The starting design is an antibody Fv whose loops rest against the helices of an XRE family transcriptional regulator from Cytophagales.

Target sequence: MTQQQFMDFFQDVLISVYANIRDLREKQGFADPEEQDYLRGRLVSYEEILELFRMSARDTGINSRELGL

Starting design: VH: QVQLVQSGAEVKKPGSSVKVSCKASGYTFHLHWTSWVRQAPGQGLEYLGYIAIKKGITNYNEKFKGRVTITADKSTSTAYMELSSLRSEDTAVYYCAREDFSAGEPGGLDVWGQGTMVTVSS VL: DVVMTQSPLSLPVTLGQPASISCRSSQSLQLHIGGDELNWFQQRPGQSPRRLIYKASNRDSGVPDRFSGSGSGTDFTLKISRVEAEDVGVYYCMQDYQSPWTFGQGTKLEIK

Predicted starting complex, target first:
């Protein structure tokens, strides 16, 4: 696997993650109160996982900006 | 460097359509999202919509009632915005802007094109 | 839609004096992690908008440190510590929390 192949793979996954997050936030605008806890839980999970990647990039000297983090 | 260059000014008649191009350079175009914003003379900024090119997702401000279409061509790194059924109130400068991923989540509109004046003469 | 309200809409300032622009949103822009989805833009006469601040308080690269952003939730402020002649223009806040993204009405900063 080349470095460029890995970068392309990783950024493709990230773009999908960000699309999911945007979709969840859009649903919060009209979801019933019962659904709000579910949507919030999913959003928090995505945000926490993204933060793990950012922390790991920092700790290993990887430029987060290059990865789209 | 990261740059967005838009097509030239247009003068249009009411009822016609306009298609503005926005050519990107200095970054991986199809992995980023591109937004369109307009500004009528002497007025504020108004969001039109965006395209998430890789996933083929578009989102439009419903204020434009289906008159706006945003597309992209990955092979030329170019985004397009088409506005149909033009009215005199559509006279504005139309901007494309890149969504910023440096803060993590896309948004923010960190790089803007130079703007394209579209004049709809009544 | 999230409504963004700026005040003042017109801001005459003496050179070298501070300026403060307020932006209020109709709903919270706060993320669980990462701050608030609020941006500030400067538009000099005849130019495209330029982002100054992202995520409420982060200054963009190349933006002078006399510009600062603060606030959270629904209330946000852009401050210029010492206004210079080149700061003339219109300032906009924008939320990118929920589509459609919306801008404040703009604050026109002028030197008096």
């Amino acid at each position: 696997m080349t470095q460029q192949q890995f970068m392309d793979f990783f950024q493709d996954v990230l773009i999908s993650v960000y699309a999911n997050i945007r979709d969840l936030r859009e649903k919060q605008g009209f979801a019933d109160p019962e659904e709000q806890d579910y949507l919030r839980g999913r959003l928090v999970s995505y945000e926490e996982i993204l933060e793990l990647f950012r922390m790991s990039a920092r700790d290993t000297g990887i430029n987060s900006r290059e990865l789209g983090l | 460097q990261v740059q967005l260059v838009q097509s030239g000014a247009e003068v249009k008649k009411p009822g016609s359509s306009v298609k503005v191009s926005c050519k990107a350079s200095g970054y991986t175009f199809h992995l980023h999202w591109t937004s369109w914003v307009r500004q009528a003379p002497g007025q504020g900024l108004e969001y039109l919509g965006y395209i998430a090119i890789k996933k083929g997702i578009t989102n439009y401000n419903e204020k434009f009632k289906g008159r706006v279409t945003i597309t992209a061509d990955k092979s030329t790194s170019t985004a397009y915005m088409e506005l149909s059924s033009l009215r005199s109130e559509d006279t504005a400068v139309y901007y494309c802007a890149r969504e910023d991923f440096s803060a993590g989540e896309p948004g923010g509109l960190d790089v803007w094109g130079q703007g394209t004046m579209v004049t709809v003469s009544s | 839609d999230v409504v963004m309200t700026q005040s003042p809409l017109s801001l005459p300032v003496t050179l070298g004096q501070p300026a403060s622009i307020s932006c209020r949103s109709s709903q919270s822009l706060q993320l669980h992690i990462g701050g608030d989805e609020l941006n500030w833009f400067q538009q000099r006469p005849g130019q495209s908008p330029r982002r100054l601040i992202y995520k409420a308080s982060n200054r963009d690269s190349g933006v002078p440190d006399r510009f600062s952003g603060s606030g959270s939730g629904t209330d946000f402020t852009l401050k210029i510590s010492r206004v210079e002649a080149e700061d003339v223009g219109v300032y906009y806040c924008m939320q990118d929390y929920q589509s459609p993204w919306t801008f404040g009405q703009g604050t026109k900063l002028e030197i008096k």

All structures here are modeled, so read every effect on binding as a prediction, not a measurement. Numbering runs sequentially along each chain, without an antibody scheme.

Heavy-chain Trp33 lies across target Ile15, Tyr18, Ala19 and Arg22. That arginine also meets heavy-chain Tyr50 and light-chain Trp101, and forms a salt bridge with heavy-chain Glu99. Target Arg25 pairs with heavy-chain Glu105 and light-chain Glu37, while the first light-chain loop reaches target Val44, Glu47 and Glu48. Each step is compared with the baseline, the best design so far.

## Step 1: Heavy-chain K54N+G104Y

Judged against the baseline, this variant's predicted hold is about the same. Asn54 trades a salt bridge with target Asp12 for a hydrogen bond and adds contact with target Ile15. Tyr104 rests on target Leu69 but gives up glycine's backbone hydrogen bonds to target Tyr18 and Leu69. Gains and losses may cancel, and neither substitution is kept.

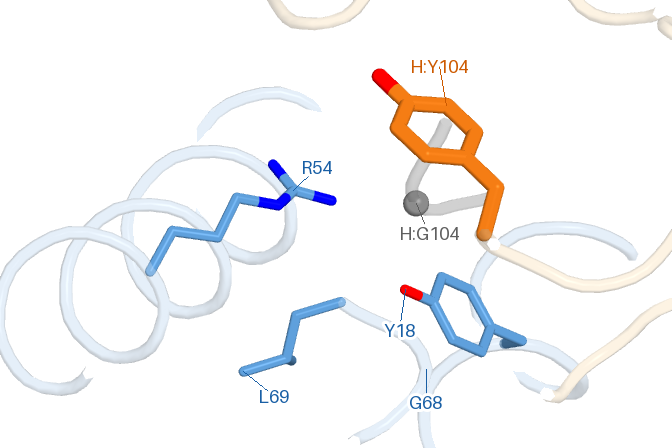
Heavy-chain G104Y near target Tyr18, Arg54, Gly68 and Leu69, with the old residue gray, the new orange and the target blue. Dashes in these pictures mark polar contacts in a single prediction; the text goes by what most predictions agree on, which may be fewer bonds.

## Step 2: Heavy-chain N59F + light-chain I33F

With these in place, the binder is expected to bind far better. Heavy-chain Phe59 reaches target Glu26, where asparagine had no steady contact. Light-chain Phe33 keeps the backbone hydrogen bond to target Glu47 and extends packing from Glu48 alone to Glu47, Glu48 and Glu51. Broad rings plausibly cover the glutamates' carbon stems, although their contributions cannot be separated. Both enter the baseline.

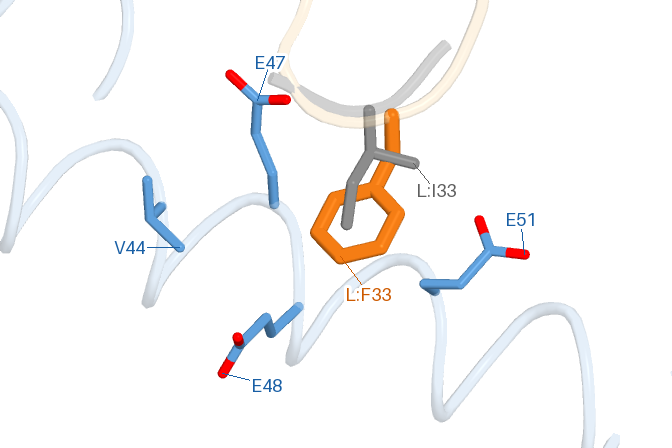
Light-chain I33F beside target Val44, Glu47, Glu48 and Glu51.

## Step 3: Heavy-chain F59N + light-chain F33L

This pair is predicted to weaken binding greatly. Heavy-chain Asn59 only grazes target Glu26. Light-chain Leu33 retains the contacts with target Glu47 and Glu51 but loses Glu48. Both heavy-chain Lys54 and Lys55 also leave target Ile15. Reduced packing is a likely cause, and the baseline stays.

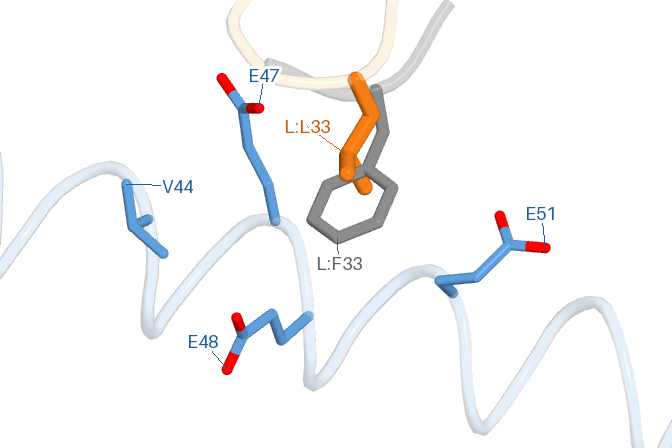
Light-chain F33L beside target Val44, Glu47, Glu48 and Glu51.

## Step 4: Heavy-chain A52L+S102W

Against the baseline, the modeled hold is firmer. Ala52 scarcely reaches target Ile15, whereas the longer leucine packs against it, a natural pairing of nonpolar side chains. Trp102, like the serine it replaces, only brushes the region around target Arg65 and Gly68. The contacts suggest a role for leucine, but this step does not isolate it. Both substitutions are carried forward.

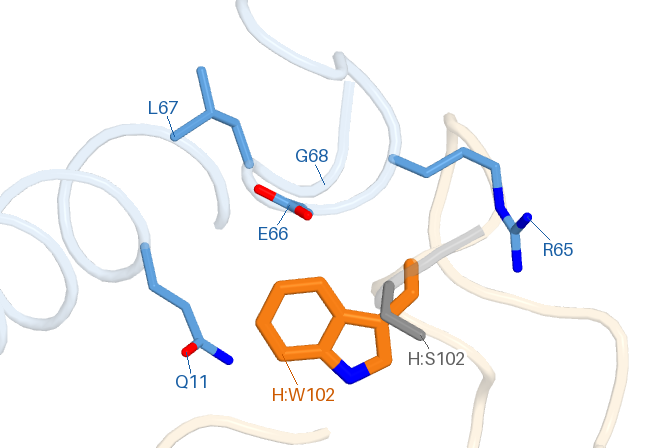
Heavy-chain S102W near target Gln11 and Arg65 through Gly68.

## Step 5: Heavy-chain K54H+P106M

With this pair, the binder is expected to bind about as well as before. His54 hydrogen-bonds to target Asp12, which lysine only leans on in the baseline, and stays against target Ile15. Met106 exchanges proline's packing on target Tyr18 and backbone hydrogen bond to Arg22 for packing on Arg22. These look like even trades, and the baseline stands.

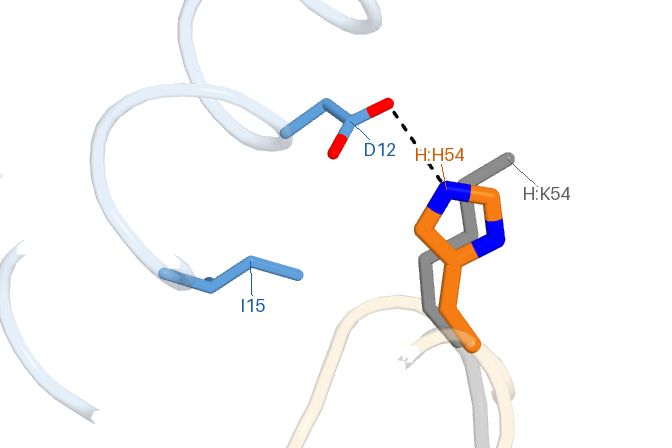
Heavy-chain K54H with target Asp12 and Ile15.

## Step 6: Heavy-chain L52Y+F101L

These substitutions are predicted to weaken binding. Tyr52 still meets target Ile15. Phe101, however, spans target Gln11, Leu14, Ile15 and Gly68, while Leu101 merely skims the last two. Heavy-chain Trp33 also loses target Ile15 and Tyr18. Leucine may be too small to replace the ring, or tyrosine may disturb its neighbors. Neither is kept.

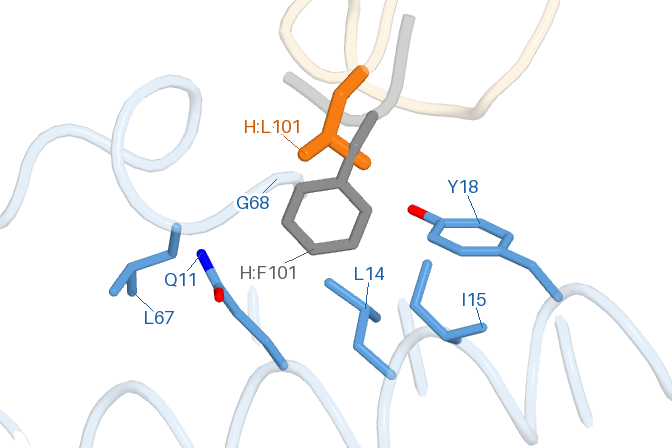
Heavy-chain F101L among target Gln11, Leu14, Ile15, Tyr18 and Gly68.

## Step 7: Heavy-chain K55R+G104I

Relative to the baseline, the predicted hold is looser. Arg55 preserves the hydrogen bond to target Ser16 but lacks lysine's salt bridge to Asp12 and packing on Ile15, so equal charge does not guarantee equal contacts. Ile104 loses the backbone hydrogen bond to target Tyr18, and neighboring heavy-chain Glu105 loses its salt bridge to target Arg25. The pair is set aside.

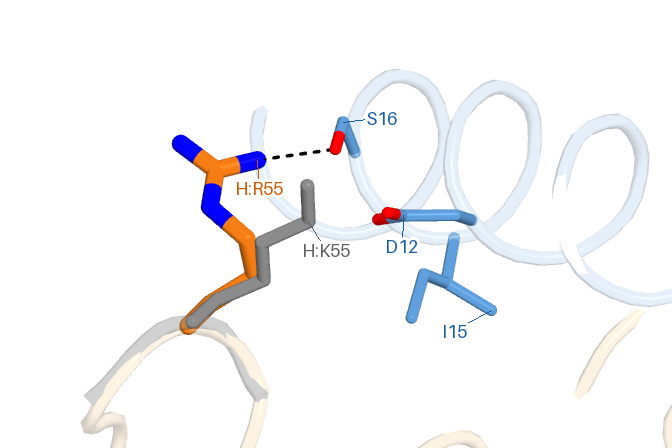
Heavy-chain K55R with target Asp12, Ile15 and Ser16.

## Step 8: Heavy-chain G104I + light-chain Q98H

With both in place, the binder is expected to bind worse. This time heavy-chain Ile104 keeps the bond to target Tyr18 and adds contacts with Arg54 and Leu69. Light-chain His98 finds no steady partner, whereas glutamine lies against target Arg25 and hydrogen-bonds to its backbone. That loss may matter, as may heavy-chain Phe101 leaving target Leu14 and Gly68. The baseline is unchanged.

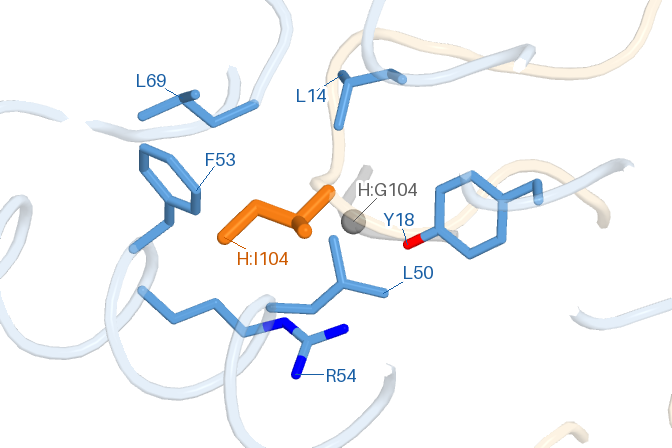
Heavy-chain G104I near target Tyr18, Arg54 and Leu69, with the old binder laid onto the new pose.

## Step 9: Heavy-chain W33L+E99R

This pair is predicted to weaken binding severely. The variant cannot be placed reliably on the target, so its contacts are unknown. In the baseline, both Trp33 and Glu99 engage target Arg22. Shrinking the ring and reversing the charge plausibly replaces an accommodating site with a repulsive one. Both substitutions are dropped.

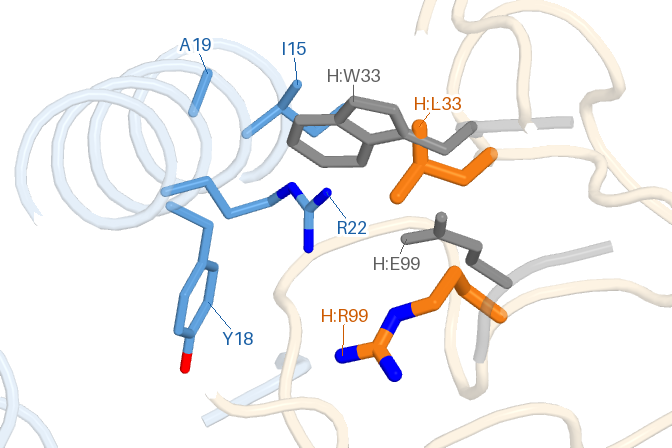
Heavy-chain W33L+E99R with target Ile15, Tyr18, Ala19 and Arg22.

## Step 10: Heavy-chain L31N+G104A

Judged against the baseline, the computed hold is neither clearly firmer nor looser. Asn31 exchanges leucine's contacts with target Gln11 for packing on Ile15, and Ala104 loses the backbone hydrogen bond to target Tyr18. A new salt bridge between heavy-chain Lys54 and target Asp12 may help compensate. The pair appears tolerated but is not carried forward.

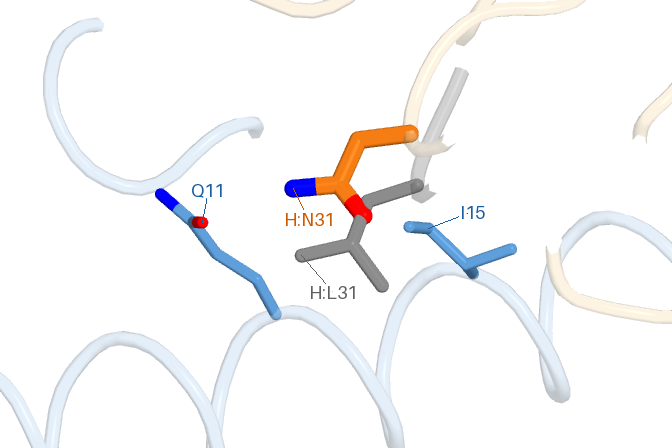
Heavy-chain L31N beside target Gln11 and Ile15.

## Step 11: Heavy-chain W33R+P106Q

With these substitutions, the binder is expected to bind far worse. Arg33 gives up tryptophan's coverage of target Ile15, Tyr18 and Ala19 and sets a positive charge against target Arg22. Gln106 stays on target Tyr18 and hydrogen-bonds to Arg25 in place of Arg22. Lost packing and repulsion are plausible causes, though position 33 is not tested alone. The baseline stays.

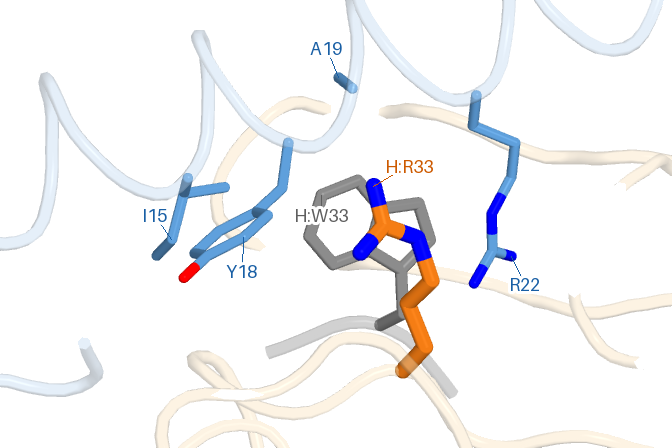
Heavy-chain W33R against target Ile15, Tyr18, Ala19 and Arg22.

## Step 12: Heavy-chain F59N+W102P

Against the baseline, the predicted hold is firmer. Asn59 now hydrogen-bonds to target Glu26 in place of the ring's packing, so phenylalanine appears dispensable here. Where Trp102 made only glancing contact, Pro102 sits against target Gln11 and forms a backbone hydrogen bond with Gly68. Heavy-chain Ala103 and Gly104 gain backbone hydrogen bonds to target Arg65. Proline restricts the backbone and may favor a loop shape that fits the end of the target chain. Both substitutions enter the baseline.

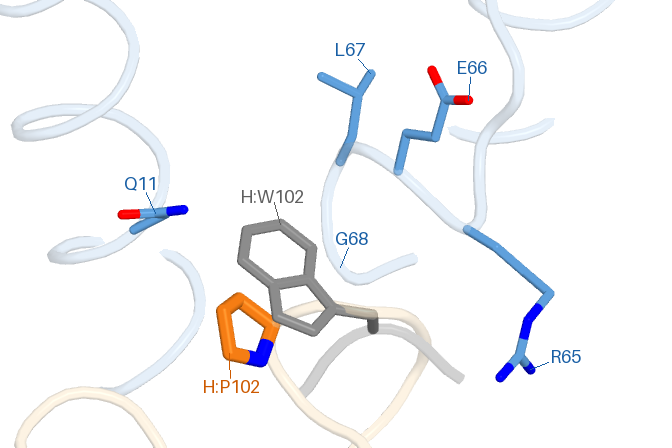
Heavy-chain W102P near target Gln11 and Arg65 through Gly68.

## Step 13: Heavy-chain E99T+A103E

With this pair, expected binding is far worse. Short, neutral Thr99 loses the salt bridge to target Arg22 and finds no replacement. Glu103 forfeits alanine's backbone hydrogen bond to target Arg65 without pairing with its charge. The loop's net charge is preserved, which suggests that where the acid sits matters. Neither substitution is kept.

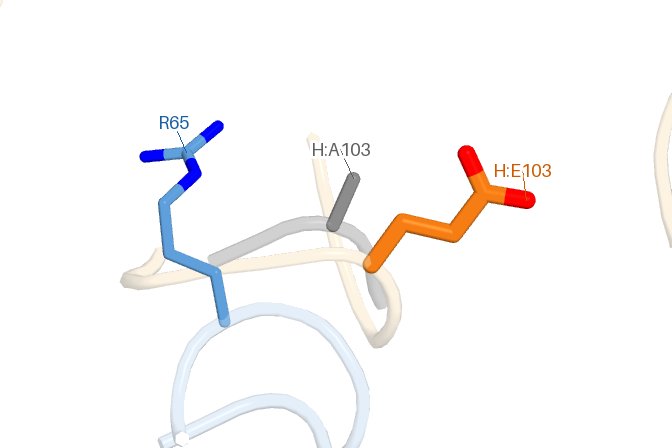
Heavy-chain A103E beside target Arg65.

## Step 14: Heavy-chain P106A + light-chain Y97L

These changes are predicted to weaken binding greatly. Heavy-chain Ala106 loses proline's contact with target Tyr18, while light-chain Leu97 still lies against target Arg25, as tyrosine does. The backbone hydrogen bonds from heavy-chain positions 102 to 104 to target Gly68 and Arg65 disappear, suggesting a wider shift of the loop. The baseline stands.

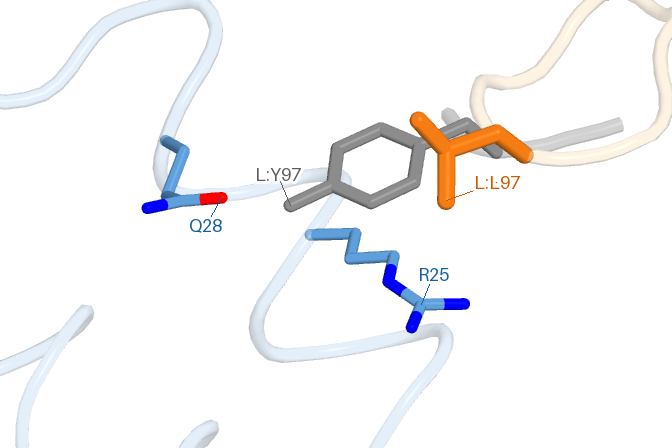
Light-chain Y97L with target Arg25 and Gln28.

## Step 15: Heavy-chain P102N+E105F

Relative to the baseline, the modeled hold is far looser. Asn102 loses proline's packing on target Gln11 and its bond to Gly68. Phe105 finds nonpolar partners in target Tyr18, Ile21 and Leu50 but sacrifices the salt bridge to Arg54. The loop's backbone bonds to target Arg65 vanish too. The new packing apparently cannot repay these losses, and the pair is dropped.

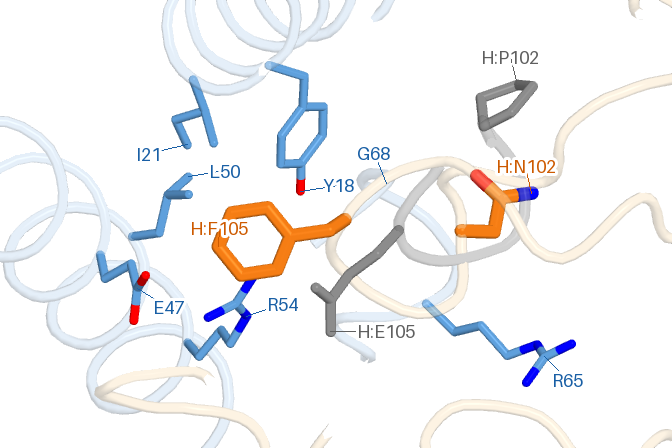
Heavy-chain P102N+E105F among target Tyr18, Ile21, Leu50, Arg54, Arg65 and Gly68.

## What the predictions favor

The best design is that of step 12, predicted to bind far better than the start. It carries heavy-chain A52L+S102P and light-chain I33F, with heavy-chain position 59 back at asparagine.

Final design: VH: QVQLVQSGAEVKKPGSSVKVSCKASGYTFHLHWTSWVRQAPGQGLEYLGYILIKKGITNYNEKFKGRVTITADKSTSTAYMELSSLRSEDTAVYYCAREDFPAGEPGGLDVWGQGTMVTVSS VL: DVVMTQSPLSLPVTLGQPASISCRSSQSLQLHFGGDELNWFQQRPGQSPRRLIYKASNRDSGVPDRFSGSGSGTDFTLKISRVEAEDVGVYYCMQDYQSPWTFGQGTKLEIK

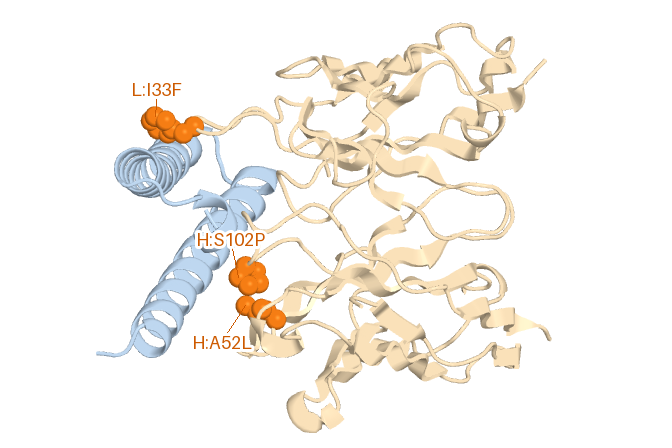
The final complex, with the target pale blue, the binder pale orange and side chains that differ from the start as orange spheres.

Because substitutions come in pairs, preferences at single positions are inferences. Around target Ile15, Tyr18 and Arg22, the predictions favor broad nonpolar coverage: aromatic heavy-chain Trp33 and Phe101, supported by Leu52. They also favor an aromatic light-chain residue 33 across target Glu47, Glu48 and Glu51.

Charges do best with specific partners. Heavy-chain Glu99, Asp100 and Glu105 pair with target Arg22, Arg65 and Arg54 respectively, and heavy-chain Lys55 with target Asp12. Light-chain Glu37, Tyr97 and Gln98 offer target Arg25 an acid, a ring and a hydrogen bond. The favored third heavy-chain loop has Pro102 and bonds through its backbone to target Arg65 and Gly68.

Heavy-chain positions 31, 54 and 59 appear more permissive. Heavy-chain 104 tolerates alanine or tyrosine and 106 tolerates methionine, although variants with Ile104, Ala106 or Gln106 fare worse. Above all, the predictions disfavor positive charge beside target Arg22, smaller replacements for the central aromatic rings, and changes that break the loop's backbone hydrogen bonds to the end of the target chain.